The starting design was a 64-residue minibinder, modelled with two of its helices against the N-terminal domain of a Paenibacillus TnsA endonuclease.

Target sequence: MYSPIKKVKNEMGRNRFFVFSRRLNREVRLYNSLQYDHWVLTESDISVMSYCERPLKINIPIAGKVVETVFDMWIKSESEEKFVFIRYSYEIDPDNKRSSEQAIEEMYAQKIWCAENNKTHCVLTEENIRYNPTIIANKKTLIPFFTPLSDIKPEVYELIYRSALNGPMTVRDLEKSIQSKNHPVIIRNSIFALILHGILTFNQDQDLLCGLTEVKLNV

Starting binder: MEKEFKKVIKKLLKEYLEYDDFTMDQLFSSLIYDFHSEFGPDDEDAYDEFVDIFMEMLEEELKR

Modelled complex:
């Protein structure tokens, strides 16, 4: 278990993303849009048990100097634990004129530390994180509605499930089919939460989530 | 087009402001969802105008 490192040098002139994680029940601060997109993928992934941004600062002696670096993310799932380094691909490509010697050095120091400590080091770029922008957009729509299954009103869950047993239908038609005294916002929130939990599914690789999108039970 | 945008936005704001237990990220996510439902995903200029109108109407509602 880690706590985020609060101070980041060179904050001046950088974008800042302040988001609330429903999974962690706290604010998360990120410093560029690539880190934000990675956070969206992490927050929406129900196989993730816990995570922490900027979990650990390390100091590694390399070639007569000490390299200081902070991992961008720590992620724990049932099957693995990993420390994540997030950069644009050009920054860490030594053949690119715009590459960063500092970024390459930090990546190398992190790989050494992870090897010495039997940890998995994961280097992610826009090529990994943004390979499917439709998935990212859909997860951005969904993650504000994350809630544990136990917090979904049982009567609403039962009505949604029973209606969806009739086969695939649009989200709009599913909403209309729910005969409930609950507020419409509760109905939509419950549908989105069920999608996040994988109980309802849709073609998220190709279709943006909207009222015309077909959803079905994940059987 | 502005008239159709306002119609969608009025419905969204009524639902969310009437429902006390929401967060701003839920409201903005629903804004995107409603835009795509009614107008399709392909026009960034239309979306920017829609958001501008939403911000004006939200500010007006919060002053009441």
């Amino acid at each position: 278990m880690y706590s985020p490192i609060k101070k980041v040098k060179n904050e001046m002139g950088r974008n800042r993303f302040f988001v609330f994680s429903r999974r962690l029940n706290r604010e998360v601060r990120l410093y560029n849009s690539l880190q934000y997109d990675h956070w969206v993928l992490t927050e929406s992934d129900i196989s993730v048990m816990s995570y922490c941004e900027r979990p650990l600062k390390i100091n590694i002696p390399i070639a007569g100097k000490v390299v200081e670096t902070v991992f961008d993310m720590w992620i724990k799932s049932e099957s693995e634990e990993k420390f994540v380094f997030i950069r644009y691909s050009y920054e860490i490509d030594p053949d690119n004129k715009r590459s960063s010697e500092q970024a390459i050095e930090e990546m190398y120091a992190q790989k050494i530390w992870c090897a010495e400590n039997n940890k998995t080091h994961c280097v992610l770029t826009e090529e990994n994180i943004r390979y499917n922008p439709t998935i990212i957009a859909n997860k951005k729509t969904l993650i504000p509605f994350f809630t544990p299954l136990s917090d979904i009103k049982p009567e609403v869950y039962e009505l949604i499930y029973r209606s969806a047993l009739n086969g695939p239908m649009t989200v709009r038609d599913l909403e209309k089919s729910i005969q409930s005294k609950n507020h419409p916002v509760i109905i939509r929130n419950s549908i989105f939460a069920l999608i996040l939990h994988g109980i309802l599914t849709f073609n998220q690789d190709q279709d943006l989530l909207c009222g015309l999108t077909e959803v079905k039970l994940n059987v | 087009m502005e008239k159709e945008f306002k119609k969608v936005i009025k419905k969204l704001l009524k639902e969310y402001l009437e429902y006390d237990d929401f967060t701003m990220d839920q409201l903005f996510s629903s804004l995107i969802y409603d835009f795509h439902s009614e107008f399709g995903p392909d026009d960034e200029d239309a979306y920017d105008e829609f958001v501008d109108i939403f911000m004006e109407m939200l500010e007006e509602e919060l002053k009441r």

Helix 1 and the following loop lay against target H183, V185 and I186. Helix 2 ran past target P144 and F145, set its Y33 against target F192 and L209, and paired its D25, D34 and E38 with target R22, R188 and R172. Below, residues numbered above 100 are always the target's, and lower numbers are the binder's unless marked. All structures and binding outcomes here are predictions, with no experiments behind them.

## Round 1: Y33F/H36Y

Y33 hydrogen-bonded to the G211 backbone, while H36 only grazed L208 and C210. With Y33F/H36Y, predicted affinity fell sharply. F33 lost that bond but added V171, and Y36 rested on L208. Elsewhere, the E15–H183 and E38–R172 links disappeared, which may have outweighed new contacts from Y16 and F22.

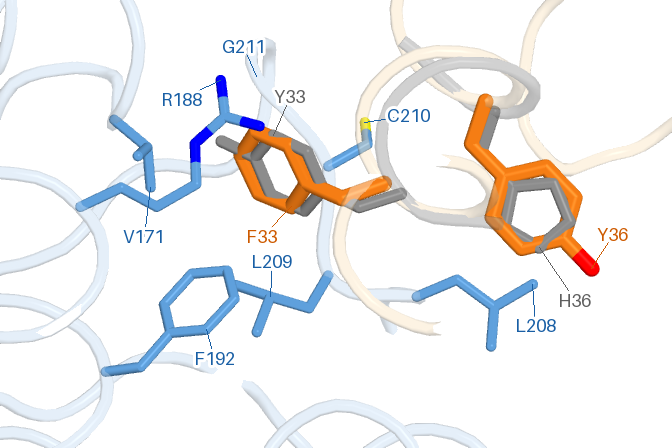
Y33F/H36Y near target F192, L208 and G211, with old side chains gray, new ones orange and target residues blue. These views use one predicted model apiece and draw its polar contacts as dashes; the description keeps to bonds found in a majority of the models.

## Round 2: D25G/P41W

D25G/P41W replaced the aspartate paired with target R22 and the proline resting on L208. The variant ranked far lower. Neither new residue held a steady contact, and the binder shifted. Glycine may have loosened helix 2, though the bulky tryptophan could also be responsible.

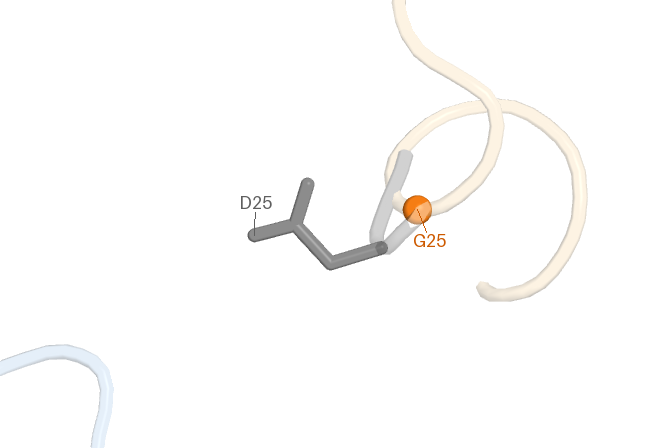
D25G, with the old binder laid onto the new pose and no target residue close enough to draw.

## Round 3: E18S/S37T/P41K

Before E18S/S37T/P41K, E18 leaned on H183, S37 bonded to the G211 backbone and P41 touched L208. The set was predicted to be tolerated, with no real gain, and was not kept. S18 hydrogen-bonded to H183 and T37 added packing against G211, perhaps offsetting the contact lost at position 41.

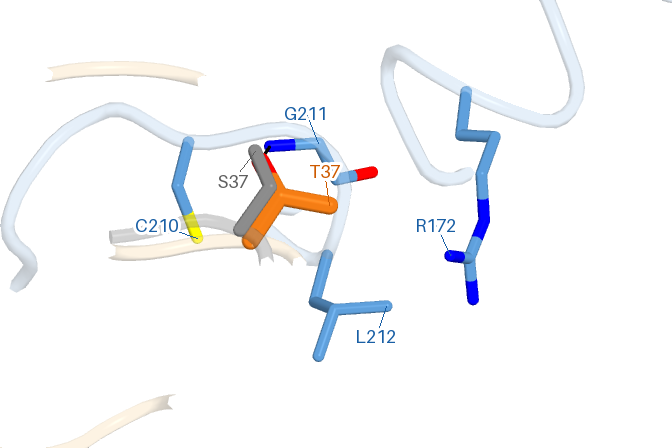
S37T beside target R172, C210, G211 and L212.

## Round 4: Y33F/H36Y/P41K

Y33F/H36Y/P41K changed three residues facing the stretch from L208 to G211. Predicted affinity hardly moved, so the starting sequence remained the working design. F33 again reached V171, Y36 brushed C210, and K41 had no lasting partner. Only P41K separated this from round 1, and the lysine's contacts do not explain the difference.

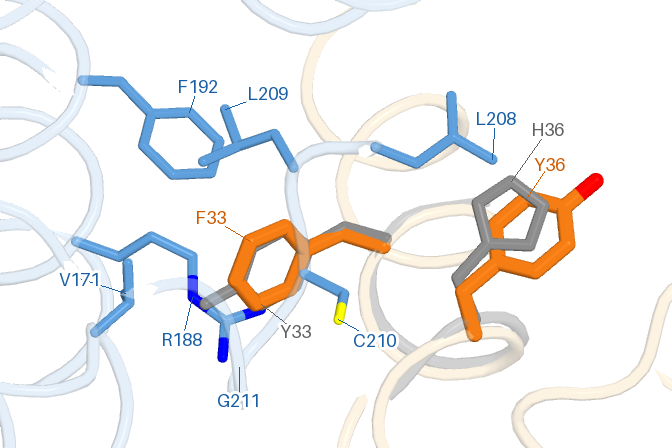
Y33F/H36Y among target V171, F192, L208 and C210.

## Round 5: E18S/Y33F

E18S/Y33F shortened the residue lying on H183 and removed the hydroxyl bonded to G211. Predicted affinity rose, and this became the working design. S18 hydrogen-bonded to H183, F33 kept the tyrosine's packing and added V171, and H36 settled onto L208. A plain aromatic ring plausibly suits this largely nonpolar pocket, but neither mutation was tested alone.

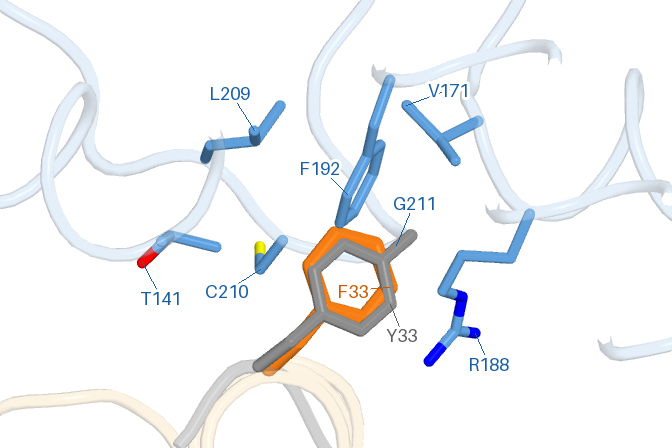
Y33F with target V171, R188, F192 and L209.

## Round 6: D25Y/S29Y

D25 touched target R22 and P144, while S29 bonded to the T141 backbone and lay against F145. D25Y/S29Y made the design far less likely to bind, by the model. No reliable pose emerged, so it is only a guess that two large rings crowded the interface.

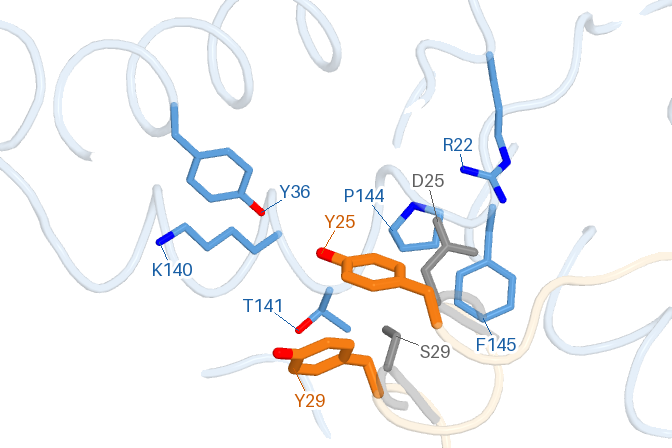
D25Y/S29Y laid onto the earlier pose, near target R22, T141, P144 and F145.

## Round 7: Q26Y/S29L

Q26Y/S29L replaced two polar residues that touched F145 and hydrogen-bonded to the backbone at P144 and T141, respectively. The pair was computed to be strongly unfavorable, and the binder could not be placed with confidence. Like round 6, it enlarged position 29, hinting at limited room there.

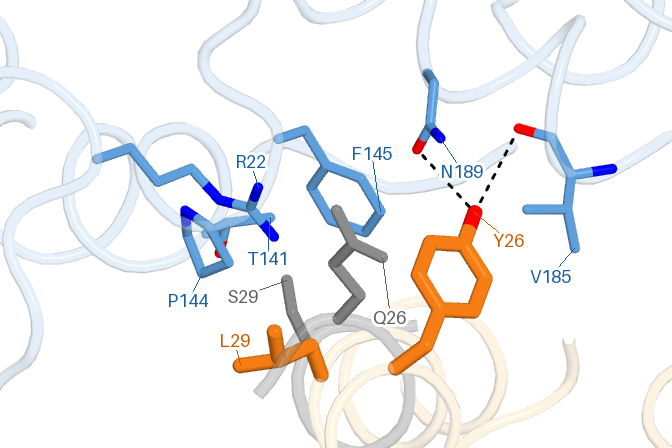
Q26Y/S29L near target T141, P144, F145 and N189.

## Round 8: D25E/Q26R/P41I

D25 and Q26 both lay against P144, and P41 against L208. The D25E/Q26R/P41I variant ranked lower. E25 lost the salt bridge to target R22, T23 lost its bond to that same arginine, and I41 made no stable contact. R26 preserved the glutamine's contacts but brought a positive charge near target R22, probably causing repulsion.

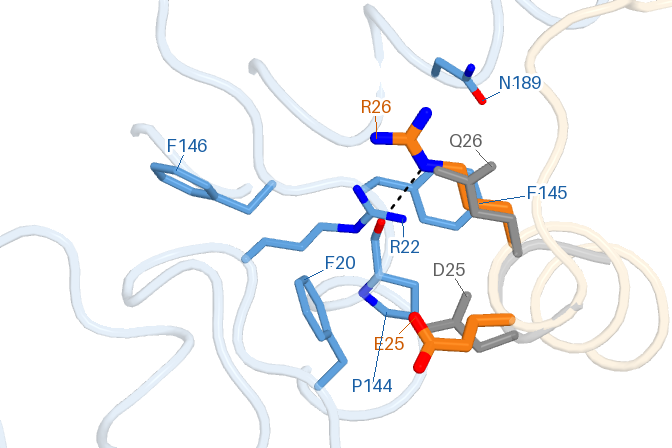
D25E/Q26R beside target R22, P144 and F145.

## Round 9: S30A/F33L

S30 only skimmed F145 and R188, whereas F33 filled the pocket around F192. S30A/F33L was predicted to be damaging. A30 stayed marginal. L33 kept F192 and L209 but traded V171, R188, C210 and G211 for T141 and F145, suggesting that leucine could not span the pocket as the ring had.

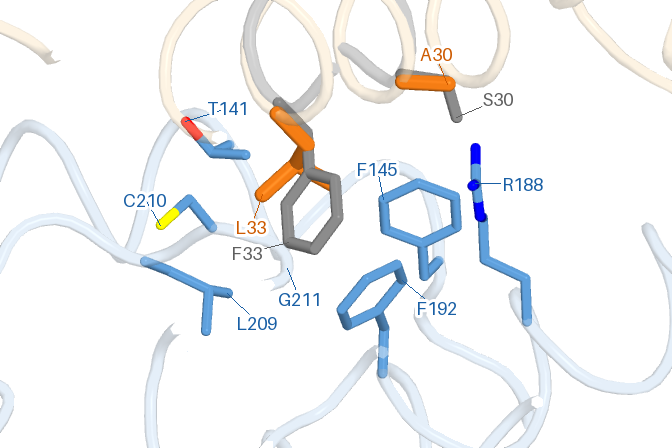
S30A/F33L with target T141, F145, F192 and L209.

## Round 10: Y16H/F33L/E38A

Y16H/F33L/E38A altered the tyrosine on V185, the pocket ring and the glutamate paired with R172. Predicted affinity dropped steeply. H16 still touched V185, but L33 again missed much of the pocket and A38 had no steady partner. Losing the salt bridge probably compounded the poorer fit.

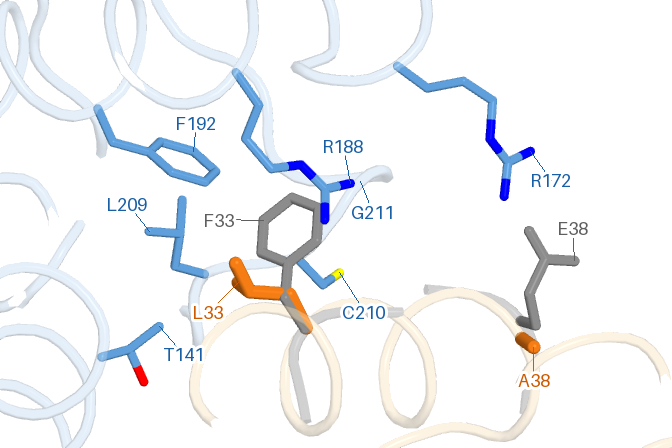
F33L/E38A near target R172, F192 and L209.

## Round 11: D25W/S30Q/D34Q

D25 and D34 formed salt bridges with target R22 and R188, and S30 sat at the edge of contact. D25W/S30Q/D34Q was computed to be unfavorable. W25 spread over target W39, I143 and P144, and Q30 touched F145 and bonded to R188, but Q34 scarcely reached that arginine. The added packing apparently could not repay the losses, which included F33's contact with V171.

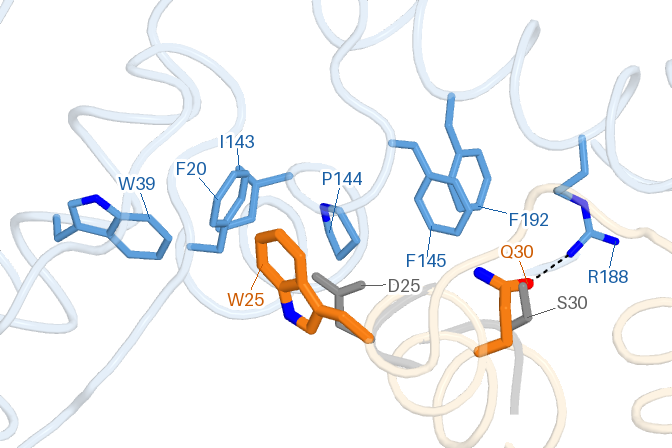
D25W/S30Q with target W39, I143, P144, F145 and R188.

## Round 12: Y16F/S29N/F33T

Y16 rested on V185, S29 bonded to T141, and F33 occupied the pocket. After Y16F/S29N/F33T, the design ranked far lower and had no dependable pose. Threonine was probably too small to replace the ring, although the other mutations may have contributed.

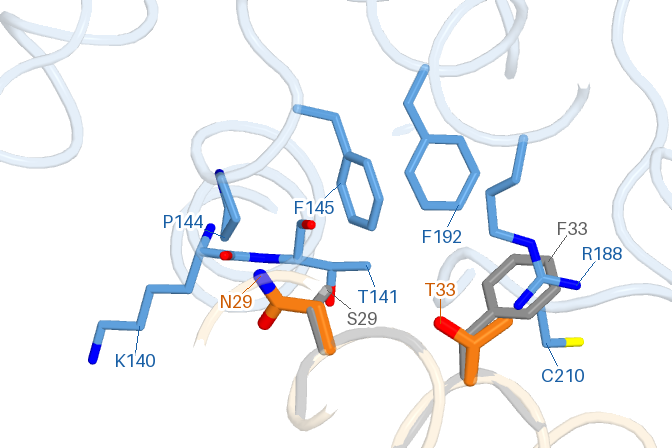
S29N/F33T laid onto the earlier pose, near target T141, F145 and F192.

## Round 13: D25I/H36A

D25I/H36A removed the acid facing target R22 and the histidine on L208. By the model, binding became much less likely. The pose was too uncertain for contacts to explain why; isoleucine's branched side chain may fit poorly at this end of the helix, or the histidine's packing may have mattered.

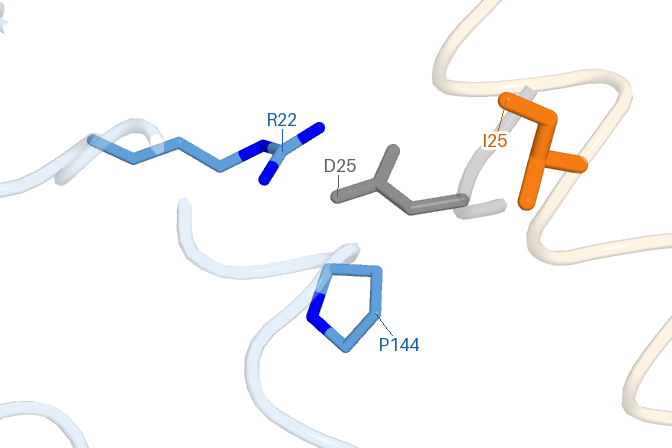
D25I laid onto the earlier pose, beside target R22 and P144.

## Round 14: D25A/Q26P

D25A/Q26P changed both residues lying on P144, including the glutamine bonded to its backbone. The pair was predicted to be severely damaging. Both still touched P144, but that bond vanished, along with the links to target R22 and H36's contact with L208. Proline cannot donate a hydrogen bond and can distort a helix, making it the likelier culprit.

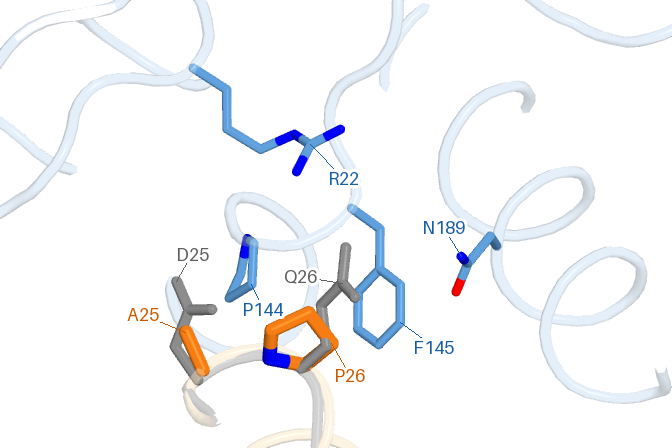
D25A/Q26P near target R22, P144 and F145.

## Round 15: E15D/D25A/S37T

E15 contacted H183 and P184, D25 paired with target R22, and S37 hydrogen-bonded to R172 and G211. E15D/D25A/S37T was predicted to be advantageous and joined E18S/Y33F in the working design. D15 preserved the glutamate's contacts, A25 stayed on P144, and T37 gave up the R172 bond but both bonded to and packed against G211.

Target R22 lost its links to positions 23 and 25, so these were dispensable here. Threonine's extra methyl and alanine's preference for helices may have helped, but the credit cannot be divided.

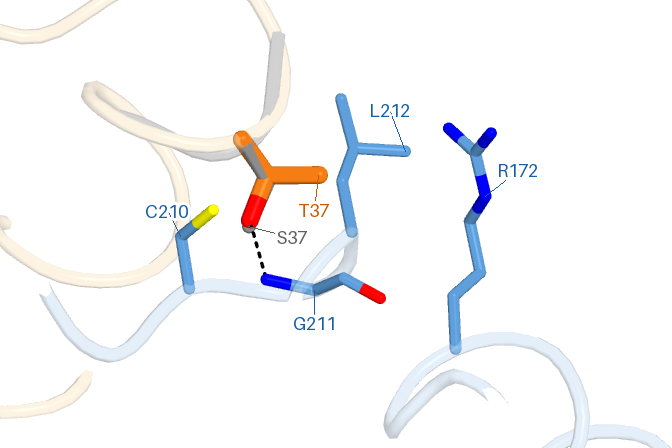
S37T with target R172, C210, G211 and L212.

## Round 16: Y19Q/Q26M/F33M

Y19 covered H183, V185 and I186, Q26 bonded to P144, and F33 reached across to V171. Predicted affinity fell with Y19Q/Q26M/F33M. Q19 lost I186, M26 lost the backbone bond, and M33 lost V171 and G211. Each flexible replacement seems to have done only part of its predecessor's job, despite extra packing from S29 and T37.

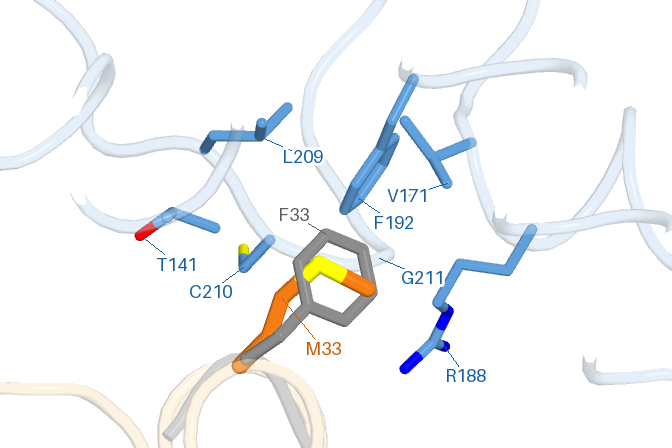
F33M among target V171, R188, F192 and G211.

## Round 17: Y16I/Y19L/F33Y

Y16I/Y19L/F33Y replaced both tyrosines on V185 and returned the hydroxyl to the pocket ring. It ranked far below the working design. I16 lost steady contact, L19 missed I186, and Y33 regained the G211 bond while losing V171. The D15–P184 contact and an S30–R188 hydrogen bond also went. Since the starting design accommodated Y33, losing the two rings probably accounted for much of the drop.

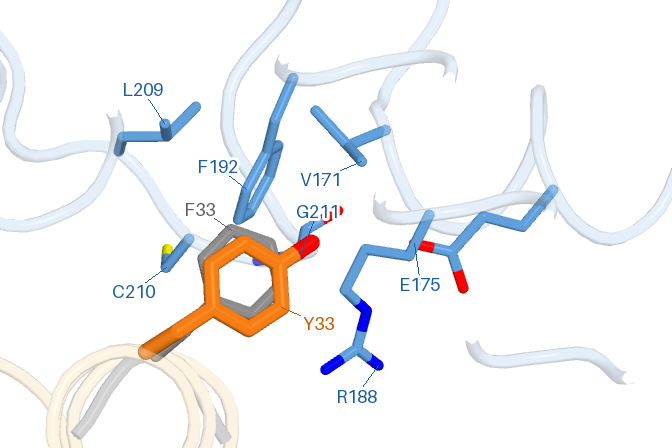
F33Y beside target V171, R188, F192 and G211.

## The resulting design

The best design overall came from round 15 and carried E15D/E18S/D25A/Y33F/S37T. It ranked higher than the start, with a confidently predicted interface.

Final binder: MEKEFKKVIKKLLKDYLSYDDFTMAQLFSSLIFDFHTEFGPDDEDAYDEFVDIFMEMLEEELKR

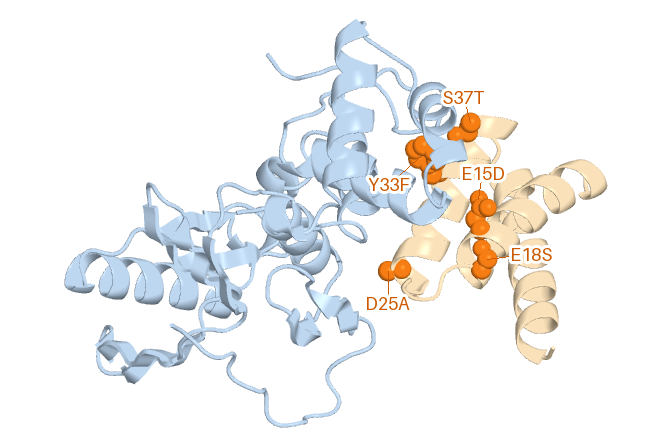
The final complex, with the target pale blue, the binder pale orange and the side chains that differ from the start as orange spheres.

The predictions favor an aromatic ring at binder position 33, with phenylalanine reaching across the pocket formed by target V171, R188, F192 and L209 to G211. They also favor keeping tyrosines at 16 and 19 over V185, and acids at 34 and 38 opposite R188 and R172. Polar side chains meet the target's exposed backbone: glutamine at 26 for P144, a small serine at 29 for T141, and threonine or serine at 37 for G211. Serine at 18 can bond to H183, and position 25 can do without its charge when it is alanine.

Because mutations always came in groups, the warnings are inferences. The predictions argue against larger residues at 29, nonaromatic ones at 16, 19 or 33, proline or arginine at 26, and glycine or bulky side chains at 25.